# Mutational analysis of a nanobody designed against Immunity protein 50

The target was Immunity protein 50 from Actinopolymorpha, and the sequence used may represent a single domain of it. The site spanned several strands and neighbouring loops, where acidic side chains lay among aromatic and other nonpolar ones.

Target sequence: MDESAVLFEGCRPWTEPGASAYEPELLDGRMLHFHEMDLQRIEIEPEQRRLTLWLRWHPDWLPEEIRDSPVARIEPHGARVVDWQEEPVEDLPPGVGREVCGVDFYPPNLLHFQSFNVAFTARVRRVSLAVLPTER

Starting nanobody (VHH) sequence: QVKLQESGGGLVQPGGSLRLSCASSVPISSFFFMGWYRQAPGKQRELVAGIFLGGRTFYADSVKGRFTISRDDAKNTVFLQMNSLTTEDTAVYYCNAKRTIFFRLQSYWGQGTQVTVSS

Predicted starting complex, target first:
């Protein structure tokens, strides 16, 4: 058993040939496109080694087939943030500057997330992905 | 190493139009964002229009309906079409581009091009 292998829940593993973390495939075959979404918040629980990324489709981009579940949640577990970067948000309206601009997975266990002005990299043991009707 | 060069600025009468260009020394597909900021004398620099690699656009409320951002990947250039100009649009316009290199956010700026709207 390869103890360094990352587990993927709720989606096709991002390590498979042709898979994409940025355009992941749900277990029911639906494809998500994270570039259509905005970051709502990041929850960091260091004692549990857990991150939670709460994302929401921009209303103009929400696919008809997923309209009842406009929230996406990426939940890395066994997570250790190894880099965090923010640029100052110059003179932007509230809510602008949260656009998701990248989600990348680099084997064996490195996750990179990029919004307009926030980026982080984390080593992870498990990644859960879900679409939901609401945030918590 | 990355160089952004603005052009197309100048003097124009109110109601007139200008088209700004921002040429990149590297493929613009390498940036997740390109945009135009402007800075008028005595004011803070503000984001005017932007385009993301996925095709989403942003416009400041003051320019919506009058300005259009576009990109031409073959020419490594981003354009800003500015119509119905007013004296409030007078500023130095800066091209900005953002990408991630080795997991670090990198932000690049041009030197600016002056736009002056005056009768």
């Amino acid at each position: 058993m390869d103890e360094s292998a990352v587990l993927f829940e709720g989606c096709r593993p991002w390590t498979e040939p042709g898979a994409s973390a940025y355009e992941p495939e749900l277990l029911d075959g639906r494809m998500l496109h994270f570039h259509e979404m905005d970051l709502q918040r990041i929850e960091i629980e260091p004692e549990q080694r857990r991150l939670t990324l709460w994302l929401r489709w921009h209303p103009d981009w929400l696919p008809e087939e997923i309209r009842d579940s406009p929230v996406a949640r990426i939940e890395p577990h066994g997570a250790r943030v190894v880099d965090w970067q923010e640029e100052p948000v110059e003179d932007l309206p509230p809510g602008v500057g949260r656009e998701v601009c990248g989600v990348d997975f680099y084997p064996p266990n490195l996750l990179h997330f990029q919004s307009f002005n926030v980026a982080f990299t984390a080593r992870v043991r498990r990644v859960s992905l879900a679409v939901l009707p609401t945030e918590r | 190493q990355v160089k952004l060069q603005e052009s197309g600025g100048g003097l124009v009468q109110p109601g007139g139009s200008l088209r700004l260009s921002c040429a990149s020394s590297v493929p613009i597909s390498s940036f997740f964002f390109m945009g135009w900021y402007r800075q008028a004398p005595g004011k803070q620099r503000e984001l005017v229009a932007g385009i993301f690699l996925g095709g989403r656009t942003f416009y400041a409320d003051s320019v919506k309906g009058r300005f259009t951002i576009s990109r031409d990947d073959a020419k490594n250039t981003v354009f800003l079409q500015m119509n119905s100009l007013t004296t409030e649009d007078t500023a130095v316009y800066y091209c900005n581009a953002k990408r991630t290199i080795f997991f670090r956010l990198q932000s690049y700026w041009g030197q600016g091009t002056q736009v002056t709207v005056s009768s």

Residues are numbered sequentially along each chain, without an antibody numbering scheme. All structures and binding effects described here were predicted computationally, and none was measured in an experiment. Each candidate carried a single nanobody mutation and was compared with the working design, the best sequence up to that point.

## F to L at position 33

Mutating F to L at position 33, in CDR1, reduced predicted binding. The original ring had rested against target F116. The mutant could not be placed reliably on the target, so it is only an inference that the smaller leucine was a poorer partner for that aromatic side chain.

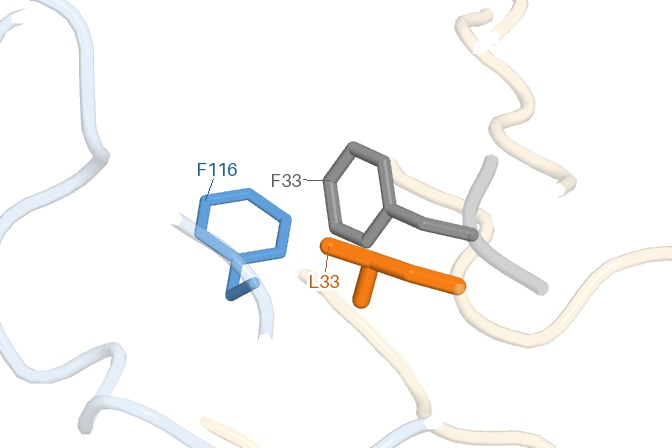
F to L at position 33 beside target F116, with the old side chain in gray, the new one in orange and target residues in blue. Each close-up shows one of several predicted models, with close polar atoms joined by dashes; the text goes by what most predictions agree on, which may be fewer bonds.

## R to Y at position 56

The candidate with R to Y at position 56, in CDR2, scored below the working design. Arginine had formed salt bridges with target D38 and E99, hydrogen-bonded to the M37 backbone and lain against W61. Tyrosine's placement was uncertain, but a neutral ring cannot form salt bridges, which may explain the loss.

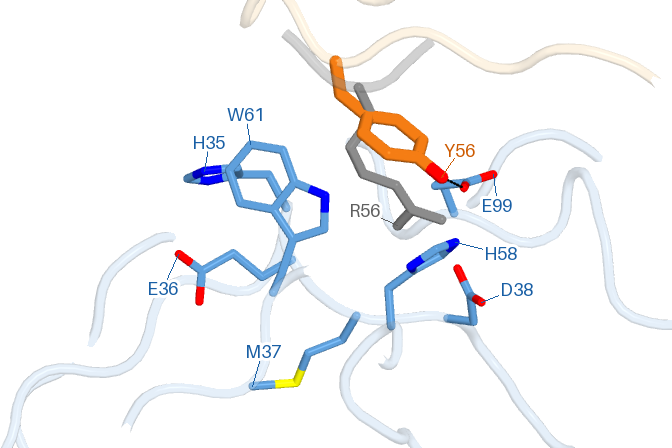
R to Y at position 56, with target M37, D38, W61 and E99.

## K to D at position 98

Predicted affinity was lower after K to D at position 98, in CDR3. Lysine had paired with target E87 while leaning on F116. No dependable complex was obtained, although aspartate would be expected to turn the attraction to E87 into repulsion.

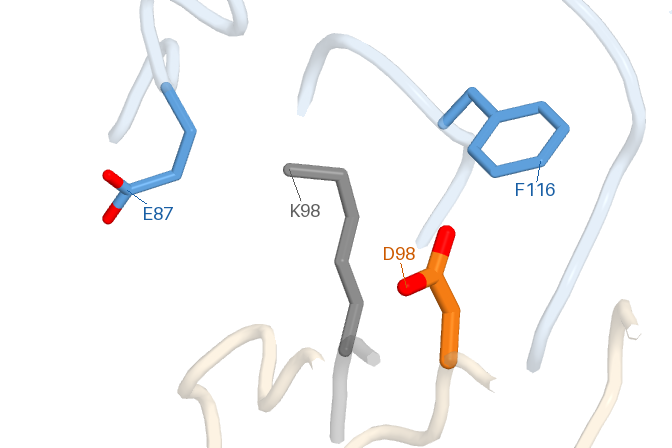
K to D at position 98, near target E87 and F116.

## K to Q at position 98

K to Q at position 98 reduced predicted binding as well, and its contacts could not be assigned. Glutamine is polar but uncharged, so the result suggested that losing the lysine's interactions with target E87 and F116 was costly even without a repelling charge.

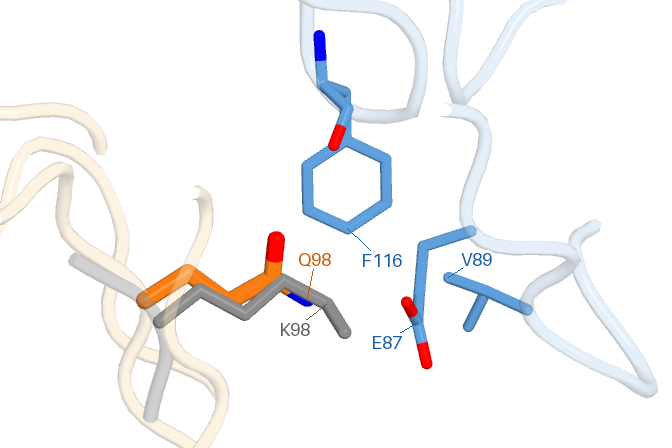
K to Q at position 98, with target E87, V89 and F116.

## R to D at position 104

With R to D at position 104, in CDR3, the candidate scored below the working design. Arginine had made a salt bridge with target D83 and lain against Q85. The new arrangement was unresolved, but a short, negative side chain facing D83 was a likely cause.

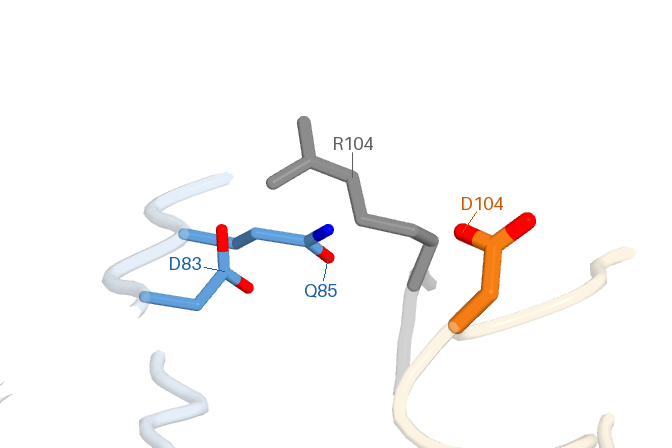
R to D at position 104, beside target D83 and Q85.

## F to Y at position 103

F to Y at position 103, in CDR3, left predicted binding essentially unchanged, and phenylalanine was retained. Its ring sat against target Y106, L110 and H112. The added hydroxyl appeared to be tolerated without benefit, though the modelled complex was too uncertain to show where it pointed.

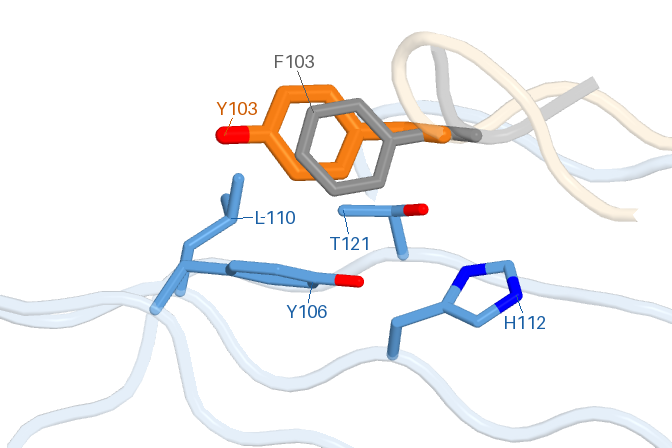
F to Y at position 103, with target Y106, L110, H112 and T121.

## F to H at position 52

The mutation F to H at position 52, in CDR2, lowered predicted affinity. Phenylalanine had covered target E99, C101 and F116. Histidine is smaller and more polar and may have suited this partly nonpolar patch less well, but no trustworthy structure was available to check this.

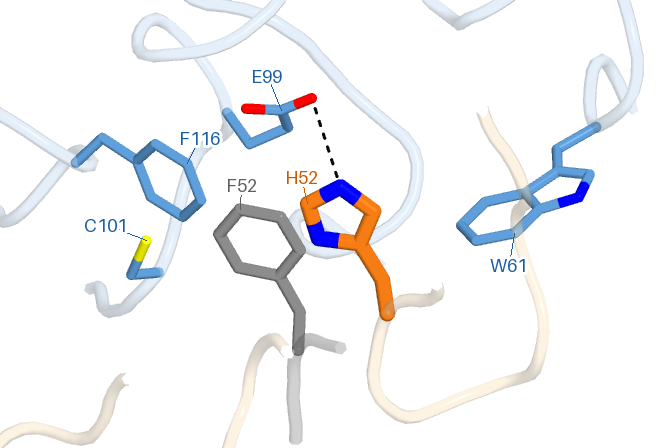
F to H at position 52, among target W61, E99, C101 and F116.

## R to P at position 56

Predicted binding was reduced by R to P at position 56. Proline has neither the charge nor the reach that let arginine engage target D38, E99 and the M37 backbone. It may also have strained CDR2, although the mutant's binding geometry remained undetermined.

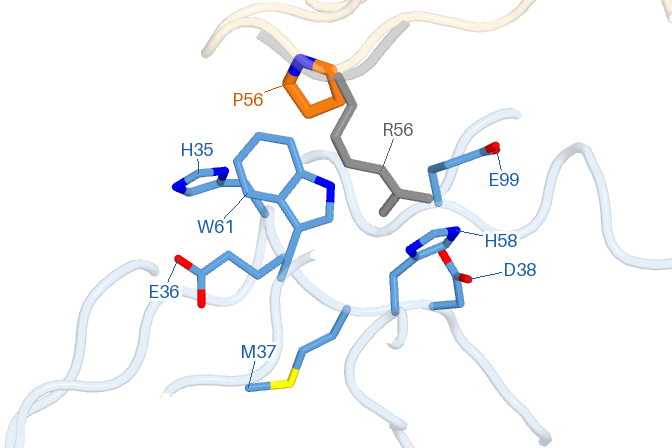
R to P at position 56, overlaid on the earlier design's pose, with target M37, D38, W61 and E99.

## L to P at position 105

The candidate carrying L to P at position 105, in CDR3, scored below the working design, which was still the starting sequence. Leucine had touched target E87, and its backbone had hydrogen-bonded to Q85. Proline lacks an amide hydrogen and restricts the backbone, so it plausibly disturbed that pairing, though its own position could not be established.

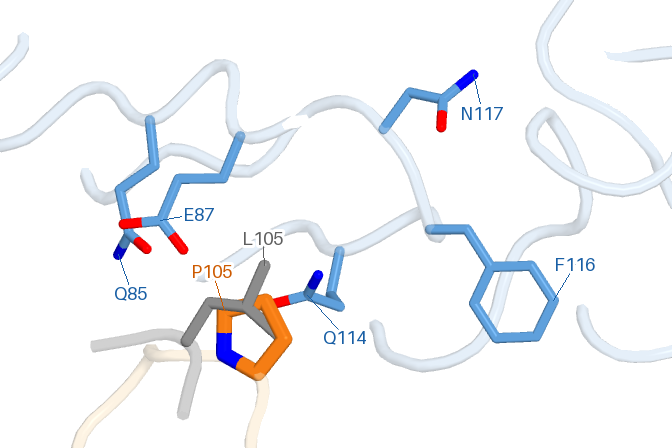
L to P at position 105, with target Q85, E87, Q114 and N117.

## G to K at position 54

G to K at position 54, in CDR2, improved predicted binding. Glycine had only grazed target H35, whereas lysine lay against both H35 and Y22. The long side chain probably reached surface that had gone unused, and its positive charge may have suited the acidic surroundings. K54 entered the working design.

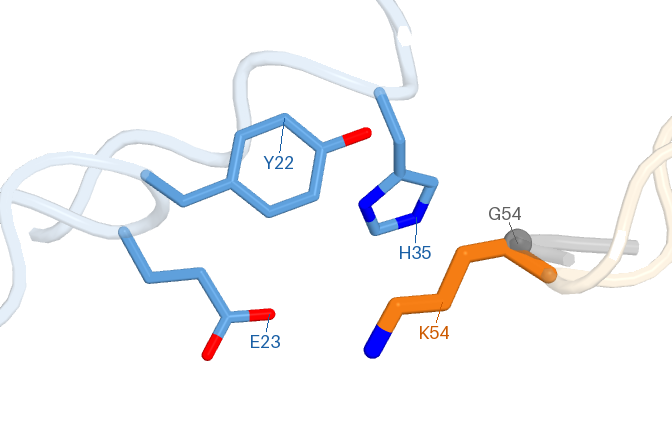
G to K at position 54, near target Y22, E23 and H35.

## L to M at position 105

Predicted affinity was higher with L to M at position 105. Methionine kept the backbone hydrogen bond to target Q85 and the contact with E87, and added packing against Q85, Q114 and N117. Its flexible, unbranched chain seemed to fit along these polar residues well enough to outweigh the loss of a backbone hydrogen bond between nanobody F103 and target Q85. M105 was carried forward with K54.

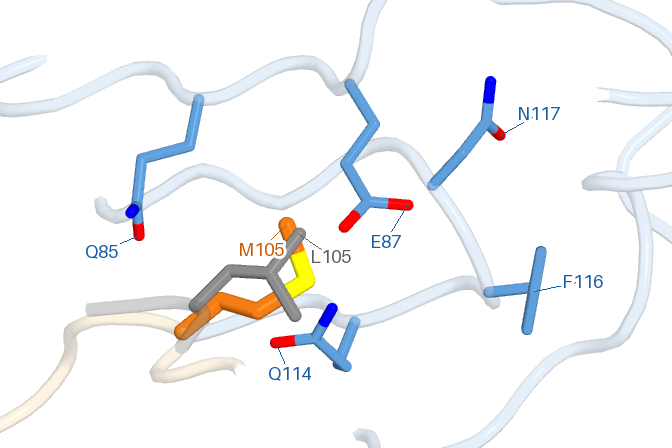
L to M at position 105, with target Q85, E87, Q114 and N117.

## F to M at position 103

The candidate with F to M at position 103 scored above the working design. Phenylalanine by then contacted target Y106 and L110 but no longer H112, whereas methionine reached H112 as well. A flexible nonpolar chain may have adapted to this strand surface better than a rigid ring. M103 joined K54 and M105 in the working design.

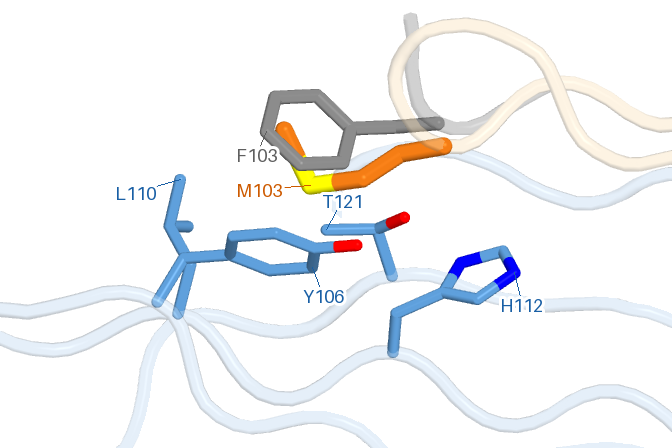
F to M at position 103, with target Y106, L110, H112 and T121.

## F to L at position 52

F to L at position 52 greatly reduced predicted binding. Leucine stayed against target E99 but lost C101 and F116, and a new contact between nanobody F58 and target E99 did not make up for this. Together with the histidine result, this suggested that the position needed both the size and the nonpolar face of phenylalanine.

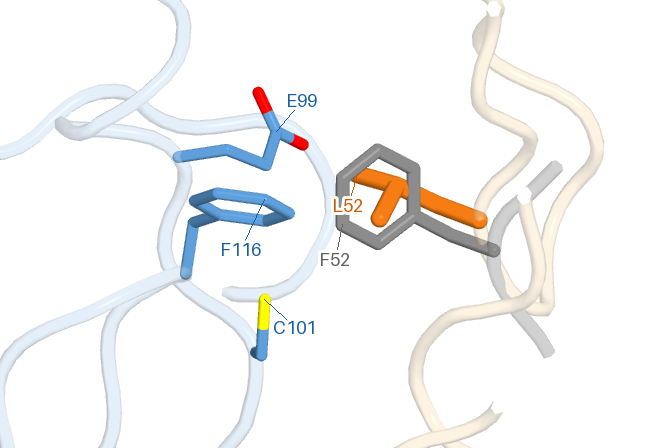
F to L at position 52, beside target E99, C101 and F116.

## K to R at position 98

After K to R at position 98, predicted affinity was about the same, so lysine stayed. Arginine still leaned on target F116 but exchanged the E87 salt bridge for a hydrogen bond to the F116 backbone. Elsewhere, nanobody R56 lost contact with target H58. The changes apparently balanced out, and comparison with aspartate and glutamine pointed to a preference for a long, positive side chain.

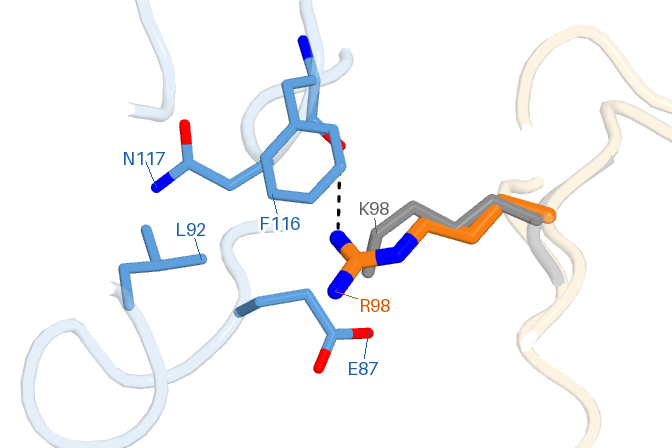
K to R at position 98, with target E87, L92, F116 and N117.

## F to T at position 32

With F to T at position 32, in CDR1, the candidate scored far below the working design. Phenylalanine had packed against target C101 and Q114, which threonine scarcely reached. The short side chain probably left a gap next to the patch covered by nanobody F52.

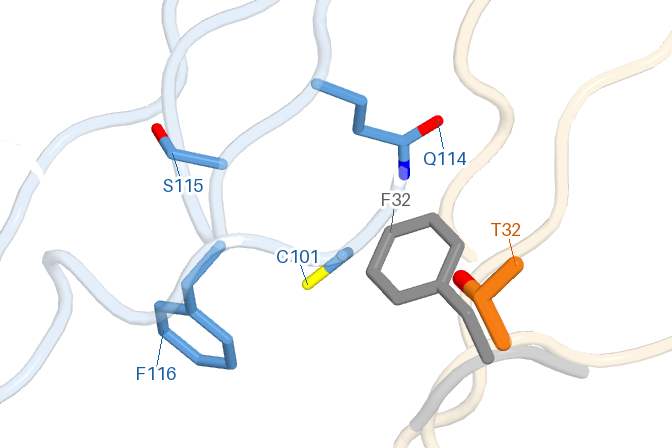
F to T at position 32, near target C101, Q114, S115 and F116.

## R to Q at position 56

R to Q at position 56 lowered predicted affinity. Glutamine remained against target W61 and hydrogen-bonded to E99 and the H35 backbone. It gave up the salt bridge with D38, the bond to the M37 backbone and the contact with H58. Neutral hydrogen bonds seemed an incomplete substitute for arginine's charge and reach, in keeping with the tyrosine and proline results.

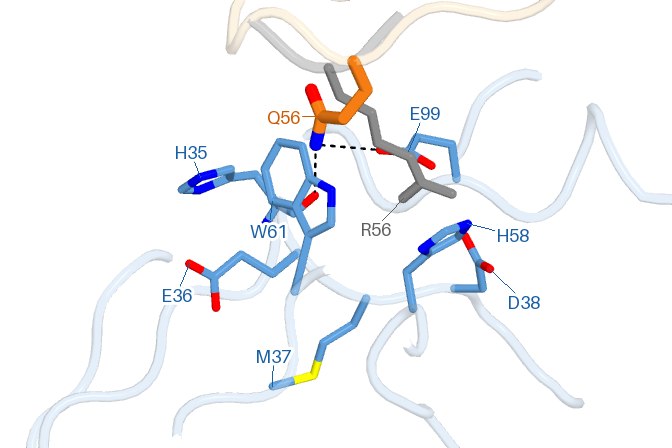
R to Q at position 56, with target H35, M37, D38, H58, W61 and E99.

## The final design

The best design combined G to K at position 54, F to M at position 103 and L to M at position 105. Its predicted binding was greatly improved over the starting nanobody, and its interface was modelled with moderate confidence.

Final sequence: QVKLQESGGGLVQPGGSLRLSCASSVPISSFFFMGWYRQAPGKQRELVAGIFLKGRTFYADSVKGRFTISRDDAKNTVFLQMNSLTTEDTAVYYCNAKRTIFMRMQSYWGQGTQVTVSS

In this model, nanobody K54 remained against target H35 and formed a salt bridge with E23. Its earlier contact with target Y22 was absent, as was that between nanobody M105 and target N117, so those particular contacts were less certain.

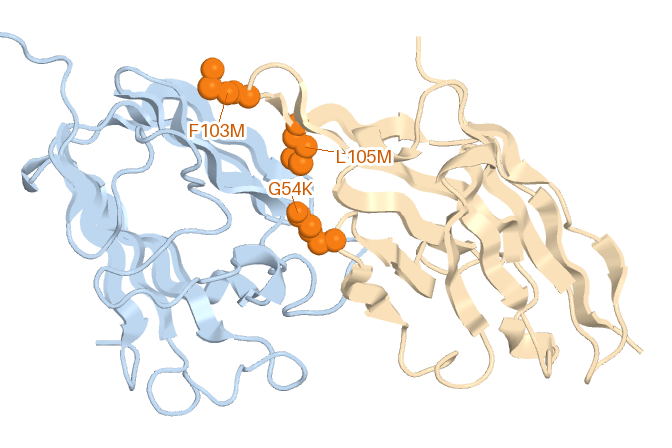
The whole final complex, with the target in pale blue, the nanobody in pale orange and the mutated side chains as orange spheres.

## What this target wants from a binder

The predictions favored an aromatic core, with phenylalanines at nanobody positions 32, 33 and 52 covering target C101, Q114 and F116. Around it they favored long, positive side chains facing the target's acids: nanobody K54 near target E23, R56 at D38 and E99, lysine or arginine at 98 near E87 and F116, and R104 at D83. Methionine was the preferred residue among those tried at 103, against target Y106, L110 and H112, and at 105, along target Q85, E87 and Q114.

The predictions argued against shrinking the core rings, with the largest losses for threonine at 32 and leucine at 52. They also disfavored removing the positive charge at 56 or 98, reversing it at 98 or 104, and placing proline at 105, where the nanobody backbone bonded to the target.